# Binder substitutions against a Bacillota VOC domain-containing protein

A tyrosine on a loop of the target, a VOC domain-containing protein from Bacillota, lay against the tail of the starting design, an 89-residue helical minibinder. All structures and binding changes described here came from computational prediction, and none was observed in an experiment.

Target sequence: MELTKVLDGARFAQVGYVVRDLEKTKAAYAAILGCEEPQICTGGEYEVTKTRVFGRPAPGAECKMAFFNLPSGVQLELIEPNDAPSVWRDHLDRYGEGIHHIAFSVDNTDETVEKCLKMGMTVEQEGNYGDNSGRYVYLDAFDLLKCRVELLESFHE

Starting binder sequence: GRASLIEELMARFRAIMSDGDPNAAELEEFLALMRREFGFGSPSPEERELLRAFLKEVKRYYKASDDPEVKAVLKDIIYTLEALVVPFQ

Predicted complex (target, then binder):
């Protein structure tokens, strides 16, 4: 298996966490960072998100989220999943609370995913943002990169 | 309020772009300013409308620019605005 560059122009965008109690953890982060607590939001309607989890449609998968935008340009994302199957719920059940993924912004997710698959990564979950402004993909990159990697794409209109 | 901060930042961006010869260094300084000022939590509905209008304006300049260094910083500005209004998952 030969490695190829695939993220050479990508922006390191985000560190994402899964948590059991979003209110508690977002309050802790706000206190330590010295900022206001962000409001909680959700992923959105399935008719827009079209979430797929481990290759299957997942209309029940949902989460609560809170975001901290750091002065460096990096975003911290806290995710409290619901009880339905998802990569968030799977991680929380298997490994507990903690860092779930790192994320990179890319221009063309399909092209990037194709290259990642050839290197042995697999797609765990994908969907559109709730406002249909873009899409995300979670990749199992643990064998090569020792973490889960998320790709973020903004649709250009 | 924060709405007037957003309007002030929009005006500063326009001043940079209308100087006849905007460069990446000026835009990088603006980006750093934005990131410091936009560390606030959730925008109100009024603030979101201003941010979406600003985002649309920056995207127009991005499309129109032929300078790769300017385009790269404009893309970072676009991302910074999107992080405030888009629920990246």
């Amino acid at each position: 298996m030969e490695l190829t560059k695939v993220l050479d122009g990508a922006r390191f965008a985000q560190v994402g966490y899964v948590v059991r109690d979003l209110e508690k953890t977002k309050a802790a982060y706000a206190a330590i960072l010295g900022c206001e607590e962000p409001q909680i939001c959700t992923g959105g309607e399935y008719e827009v998100t079209k979430t797929r989890v481990f290759g299957r449609p997942a209309p029940g998968a949902e989460c609560k989220m809170a975001f901290f935008n750091l002065p460096s340009g990096v975003q911290l994302e806290l995710i409290e999943p619901n009880d339905a199957p998802s990569v968030w719920r799977d991680h929380l059940d298997r490994y507990g609370e903690g860092i779930h993924h790192i994320a990179f912004s890319v221009d063309n997710t399909d092209e990037t995913v194709e290259k990642c698959l050839k290197m042995g990564m697999t797609v765990e979950q994908e969907g559109n943002y709730g406002d249909n402004s873009g899409r995300y993909v979670y990749l199992d990159a643990f064998d090569l990169l020792k973490c889960r990697v998320e790709l973020l794409e903004s649709f250009h209109e | 309020g924060r709405a007037s901060l957003i309007e002030e930042l929009m005006a500063r961006f326009r001043a940079i772009m209308s100087d006849g010869d905007p460069n990446a260094a000026e835009l990088e300084e603006f980006l750093a300013l934005m990131r410091r000022e936009f560390g606030f939590g959730s925008p109100s509905p009024e603030e979101r409308e201003l941010l979406r209008a600003f985002l649309k304006e920056v995207k127009r300049y991005y499309k129109a620019s032929d300078d790769p260094e300017v385009k790269a910083v404009l893309k970072d500005i676009i991302y910074t605005l999107e992080a405030l209004v888009v629920p990246f998952q």

That tyrosine was the target's Tyr129, met by binder Val86 and Phe88. Just before the tail, Lys75 and Asp76 in the binder's fourth helix formed salt bridges with target Asp107 and Arg11, respectively. Each variant was made from, and compared with, the reference, meaning the best design up to that point.

## 1. Leu84Val, Val86Ala, Pro87Gly

These substitutions, in helix 4 and the tail, gave a large predicted loss. The variant could not be placed reliably on the target. Val86 had rested against target Tyr129, while Leu84 and Pro87 made only glancing contacts. Smaller side chains and a flexible glycine may have loosened the tail, but their effects were not separated.

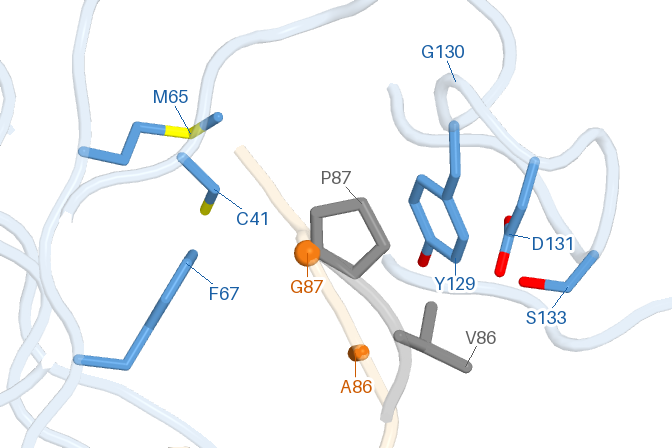
Pro87Gly and Val86Ala near target Met65, Phe67 and Tyr129, with old side chains gray, new ones orange and target residues blue. Here and below, any dashes link polar atoms that lie close in one sampled model; only those that persist from model to model count as bonds in the text.

## 2. Lys59His, Val85Arg, Val86Leu

This combination was predicted to impair binding severely, and it yielded no trustworthy binding arrangement. Lys59 in helix 3 had grazed target Phe155, and Val85 in helix 4 had grazed target Asp131. As in variant 1, the valine against target Tyr129 was replaced, making it a suspect, though not a proven cause.

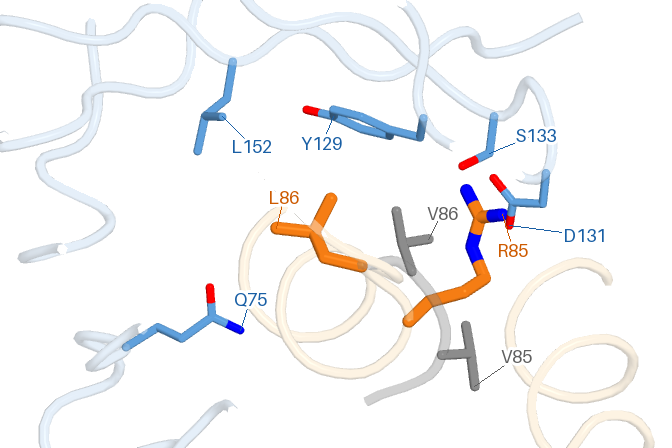
Val86Leu and Val85Arg near target Tyr129, Asp131 and Ser133.

## 3. Lys75Arg

Arginine at this helix 4 position brought a predicted loss. It kept lysine's salt bridge with target Asp107 and added a hydrogen bond to the backbone of target Gly9. The contacts did not account for the loss.

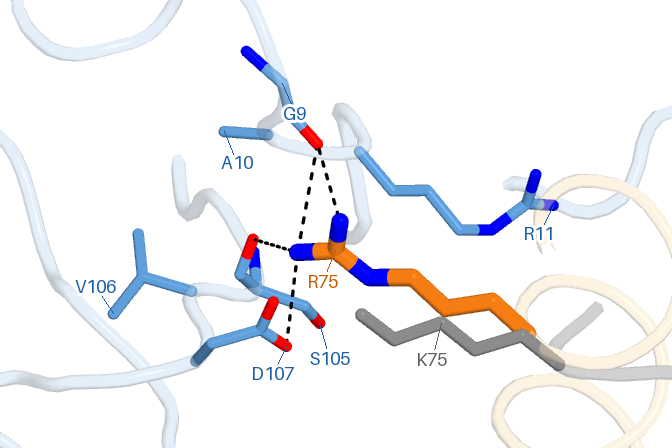
Lys75Arg beside target Gly9, Arg11 and Asp107.

## 4. Arg35Trp

Tryptophan in helix 2 was predicted to impair binding. Arg35 had lain along target Pro71, Ser72 and Gly73, whereas the indole kept Gly73 and touched Asn69. New hydrogen bonds elsewhere did not compensate. A rigid ring may have followed this target loop less well than a long, flexible chain.

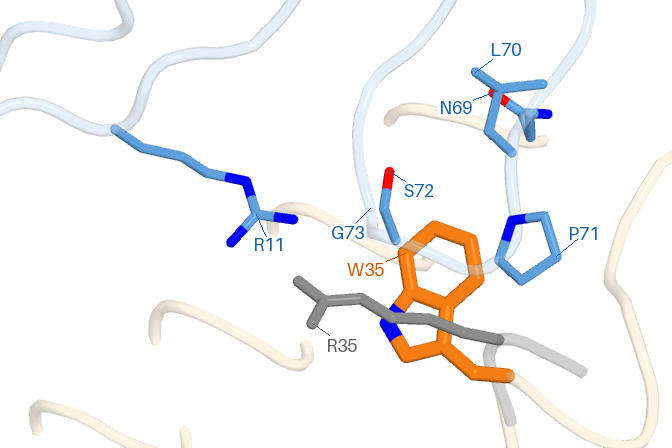
Arg35Trp beside target Asn69, Pro71, Ser72 and Gly73.

## 5. Arg2Lys, Phe88Leu, Gln89Asn

Together these left predicted binding essentially unchanged and were not kept. Position 2, in helix 1, had no lasting target contact either way. In the tail, Leu88 kept target Tyr129 but lost Leu152, and Asn89 kept target Tyr136 and Tyr138 but lost Met65. Contacts gained by binder Phe40, Val86 and Pro87 may have offset the shorter reach.

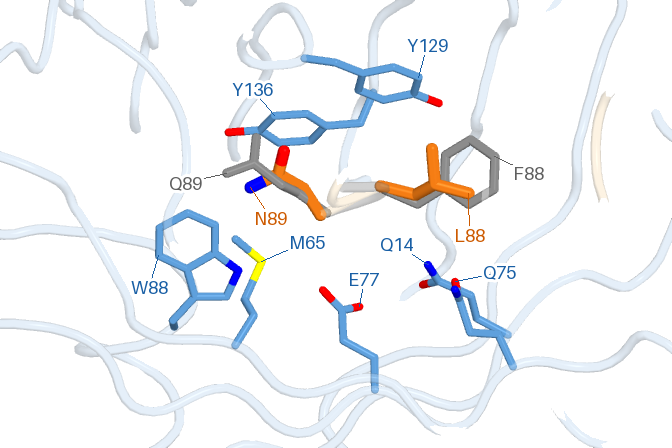
Gln89Asn and Phe88Leu near target Met65, Tyr129 and Tyr136.

## 6. Ala83Val

A predicted loss followed this helix 4 substitution. Alanine had only brushed target Asn69 and Gln75. Valine pressed against Asn69, and its backbone hydrogen-bonded to both, but binder Arg35 came away from target Pro71, Ser72 and Gly73. The added bulk may have shifted the binder, trading a distant contact for a local one.

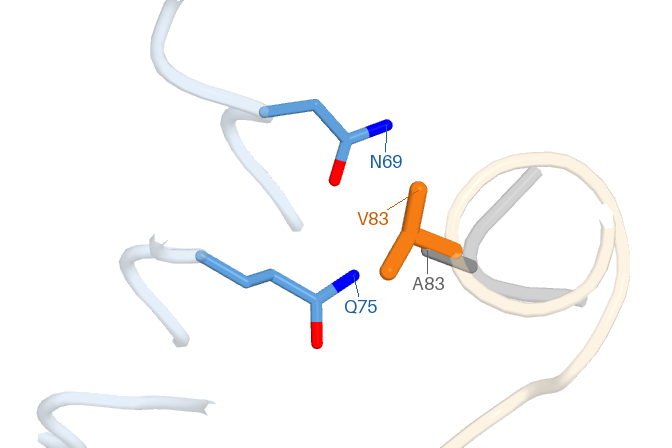
Ala83Val beside target Asn69 and Gln75.

## 7. Glu82His

Histidine at this helix 4 position was predicted to improve binding. Glutamate had offered a hydrogen bond to target Ser154. Histidine kept it, bonded to target Ser133 as well, and nestled against both serines and Tyr129. An imidazole can donate and accept hydrogen bonds while presenting a flat face, which probably suited this polar and aromatic patch. Binder Phe40 also gained a backbone hydrogen bond with target Asn69. This variant became the reference.

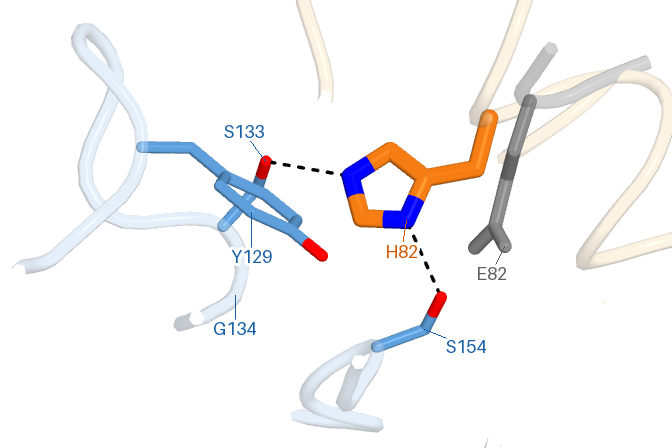
Glu82His among target Tyr129, Ser133 and Ser154.

## 8. Ser42Leu, Ala83Met, Leu84Ser

Against the new reference, these substitutions produced a predicted loss. In the loop after helix 2, Leu42 still touched target Gln39 but lacked the hydroxyl that had bonded to its backbone. Met83 leaned on target Asn69 and Gln75, and Ser84, like leucine, only skimmed Asn69. Either the missing bond or the bulk at 83 could have contributed.

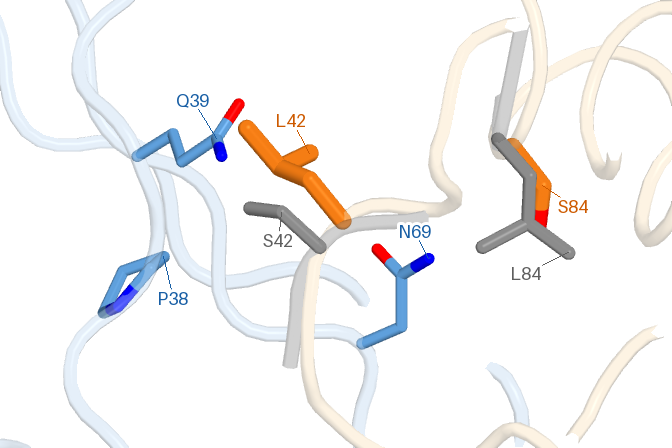
Ser42Leu and Leu84Ser near target Pro38, Gln39 and Asn69.

## 9. Phe40Asn, Tyr62Asp, Phe88Ala

The result was a predicted loss. Phe40, in the loop after helix 2, had covered target Leu33, Cys35, Leu70 and Pro71. Asparagine gave these up, instead touching target Phe68 and bonding to the Asn69 backbone. Asp62 in helix 3 lost tyrosine's contact with target His156, while Ala88 retained phenylalanine's partners. Uncovering the hydrophobic patch was a plausible cause, though not isolated.

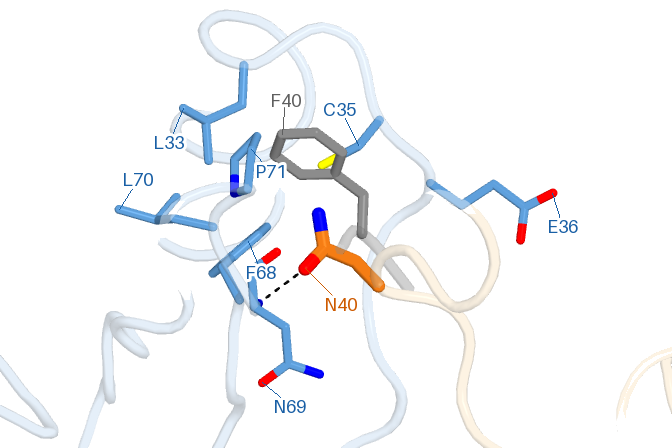
Phe40Asn near target Leu33, Cys35, Asn69, Leu70 and Pro71.

## 10. Phe88Tyr

Adding this hydroxyl to the tail was predicted to impair binding. Both residues lay against target Tyr129 and Leu152 and bonded through their backbone to target Gln14. The hydroxyl found no hydrogen-bond partner on the target, which might have been costly, but the contacts left the reason unclear.

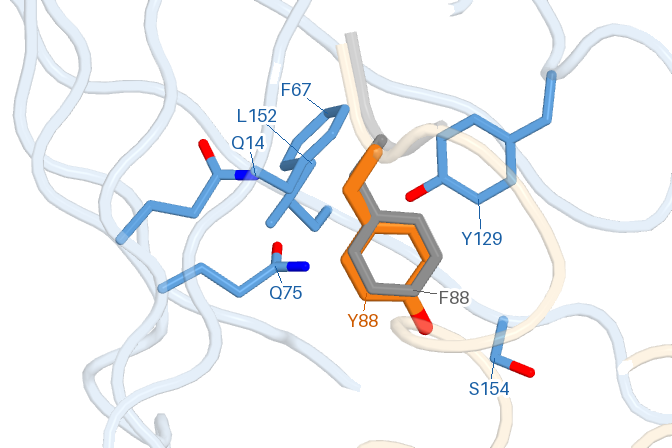
Phe88Tyr near target Gln14, Tyr129 and Leu152.

## 11. Arg35Ala, Arg48Asn, Ala83Leu

A large predicted loss accompanied these substitutions. Ala35 no longer reached target Pro71, Ser72 or Gly73, and removing a positive charge near target Arg11 did not make up for the damage. Position 48, in helix 3, stayed clear of the target. Leu83 engaged target Gln75, while binder Ser42 let go of target Gln39. The shorter residue at 35 and the larger one at 83 may both have hurt.

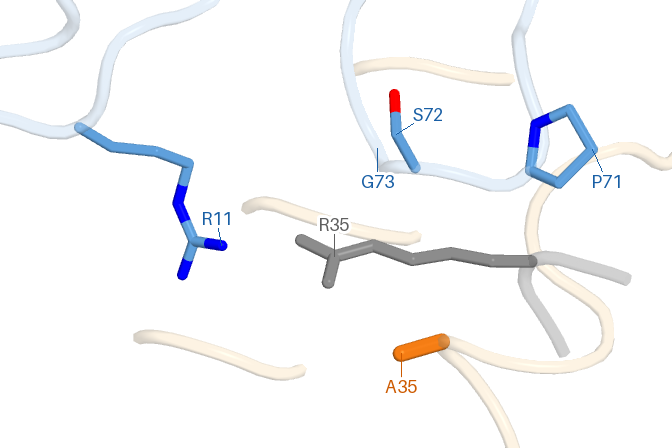
Arg35Ala near target Arg11, Pro71, Ser72 and Gly73.

## 12. Ser42Met, Tyr79Trp, Ala83Gln

These were predicted to impair binding greatly. Met42 lost the hydrogen bond to target Gln39. In helix 4, Trp79 stayed against target Arg11 and Ala13 but exchanged Ser105 for Leu152, and its hydrogen bond moved from the Ala13 backbone to that of Gly73. Gln83 bonded to target Asn69 and Gly73. Meanwhile, binder Pro87 left target Met65 and Phe67, and Phe88 lost its bond to target Gln14, suggesting that a bulkier helix face had displaced the tail.

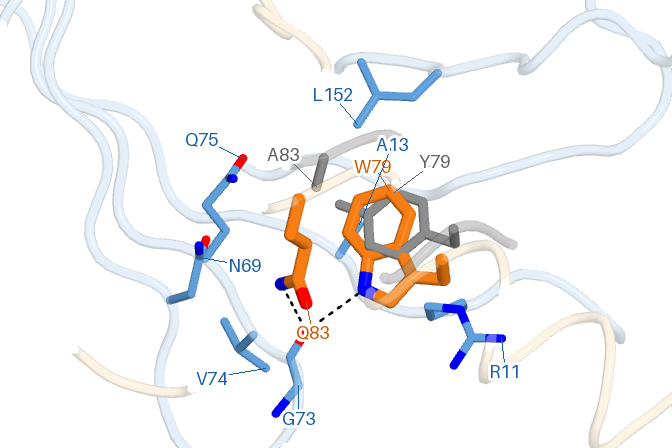
Tyr79Trp and Ala83Gln near target Arg11, Ala13, Asn69 and Gly73.

## 13. Tyr62Leu, Leu84Phe, Pro87Asn

The predicted loss for this set was large. Leu62 kept only a marginal contact with target His156. Asn87 gained a bond to the target Thr42 backbone but lost proline's contact with Met65. Phe84 pressed on target Asn69, and binder Phe40 lost both its backbone bond to that residue and its contact with target Leu33. Crowding near Asn69 was one possible explanation.

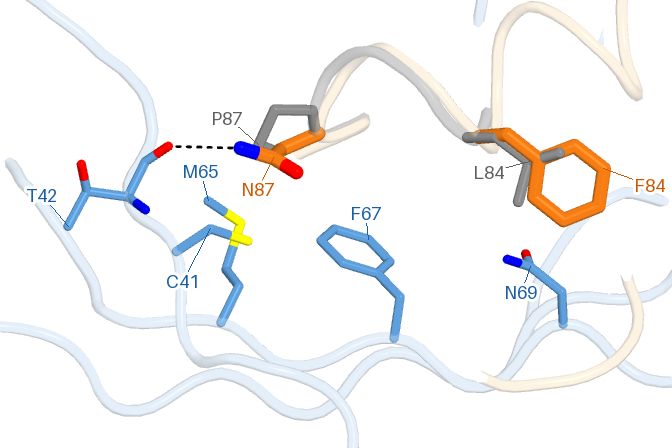
Pro87Asn and Leu84Phe near target Thr42, Met65, Phe67 and Asn69.

## 14. Thr80Trp

This helix 4 substitution made no appreciable difference to predicted binding and was not kept. Threonine had grazed target Arg11, whereas tryptophan reached target Asn69 and Gly73. There seemed to be room for the ring, but little reward for filling it.

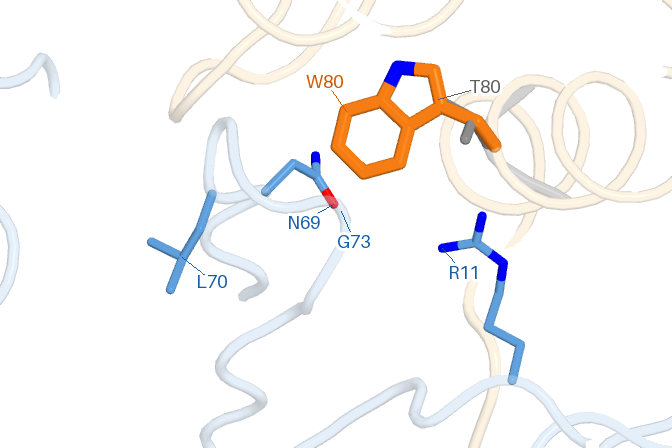
Thr80Trp near target Arg11, Asn69 and Gly73.

## 15. Arg52Met

Predicted binding held about level with methionine in helix 3, and the reference stood. Arg52 had formed a salt bridge with target Asp131 in the starting design, but in the reference it only brushed that residue, as did methionine. Its charge apparently contributed little by then.

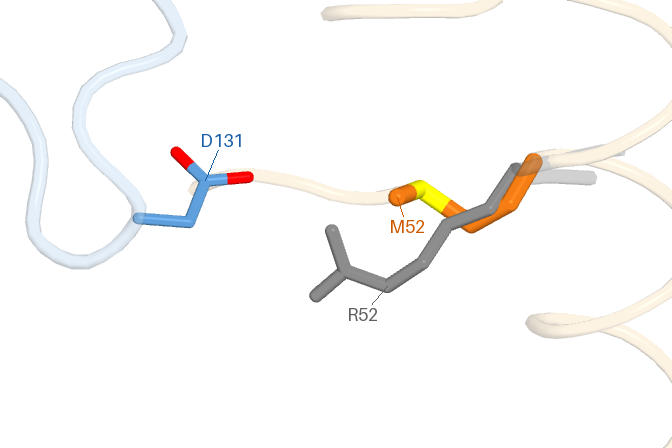
Arg52Met near target Asp131.

## 16. Arg52Lys

Lysine at the same position was neutral for predicted binding and was not adopted. It retained the charge but made no persistent contact with the target, even at Asp131. Together with methionine, it suggested a tolerant, peripheral position.

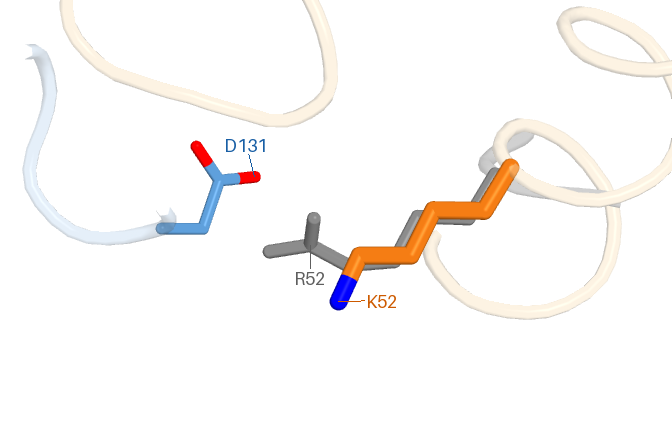
Arg52Lys near target Asp131.

## 17. Pro87Ala, Phe88Arg, Gln89Pro

These tail substitutions gave a predicted gain. Ala87 kept target Met65 and Phe67 while releasing Cys41. Arg88 preserved the backbone bond to target Gln14 and the contacts with Tyr129 and Leu152, and added a hydrogen bond to target Gln75. Pro89 retained target Met65, Tyr136 and the backbone bond to Tyr138, and also reached Tyr129.

Arginine's long stem may have supplied nonpolar contact while its tip reached a polar partner, and proline rings often sit well against tyrosines. No substitution could be credited alone. All three joined Glu82His in the new reference.

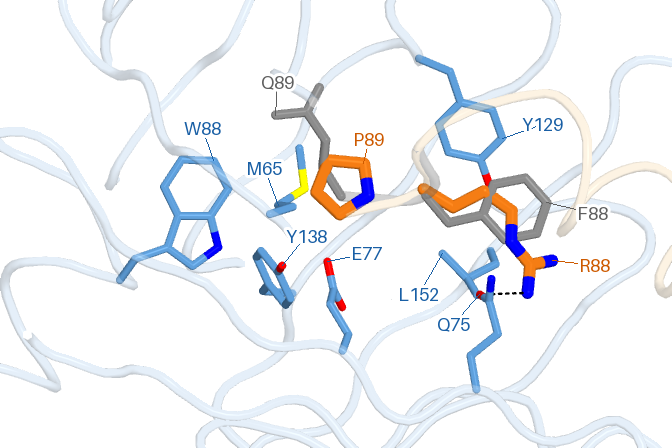
Gln89Pro and Phe88Arg among target Met65, Gln75, Tyr129, Tyr138 and Leu152.

## 18. Val86Thr

Exchanging a methyl for a hydroxyl in the tail caused a large predicted loss. Valine had rested against target Tyr129 and Asp131. Threonine instead touched target Ser154 and hydrogen-bonded to Arg11, and binder Tyr79 lost its bond to the target Val106 backbone. Because the side chains are similar in size, polarity probably drove the rearrangement.

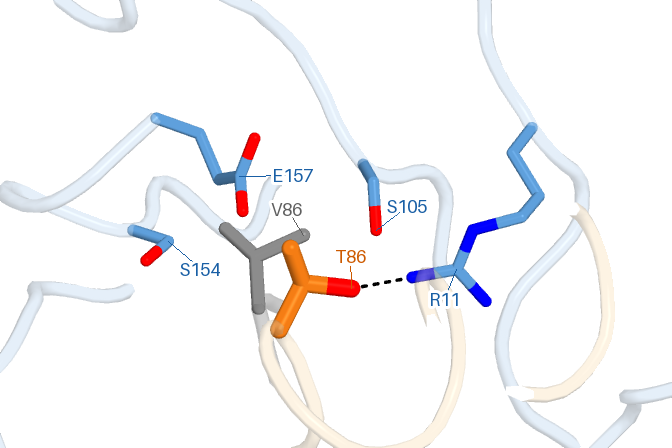
Val86Thr near target Arg11, Ser105 and Ser154, with the old binder laid onto the new pose.

## The best design and what the target favored

Variant 17 was the best design, carrying Glu82His, Pro87Ala, Phe88Arg and Gln89Pro. It showed a large predicted gain over the start, with a confidently modelled interface.

Final binder sequence: GRASLIEELMARFRAIMSDGDPNAAELEEFLALMRREFGFGSPSPEERELLRAFLKEVKRYYKASDDPEVKAVLKDIIYTLHALVVARP

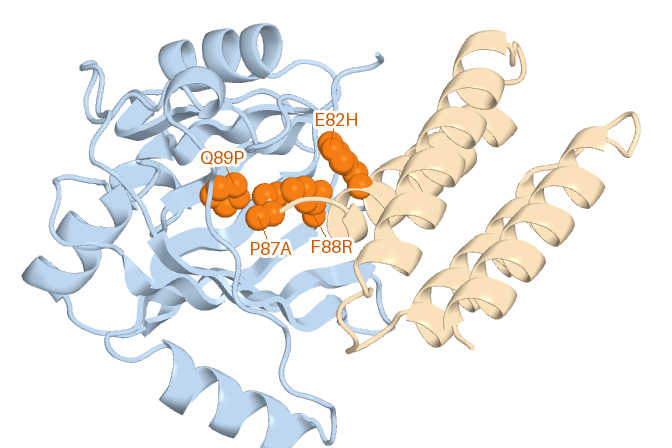
The final complex, with the target pale blue, the binder pale orange and side chains that differ from the start as orange spheres.

The predictions favored surrounding target Tyr129 with the end of helix 4 and the tail. Histidine at binder position 82 combined ring contact with hydrogen bonds to target Ser133 and Ser154. Position 86 appeared to need a compact, nonpolar valine: every variant replacing it suffered a large predicted loss, although only threonine was tested alone. Ala87, Arg88 and Pro89 were favored as a set, covering target Met65, Phe67, Tyr136 and Leu152 while bonding to Gln14, Gln75 and Tyr138.

Earlier in helix 4, the favored design held target Arg11 and Asp107 with Lys75, Asp76 and Tyr79. It also kept Arg35 by target Gly73, hydrophobic Phe40 over target Leu33 and Leu70, and the Ser42 hydroxyl at target Gln39, though the evidence for Phe40 and Ser42 came only from combined substitutions. Binder positions 52 and 80 tolerated the replacements tried without benefit.

The predictions argued against tryptophan at 35, arginine at 75, tyrosine at 88 and a polar residue at 86. They also favored keeping position 83 small, since every variant that enlarged it lost predicted binding, even when it made new local contacts.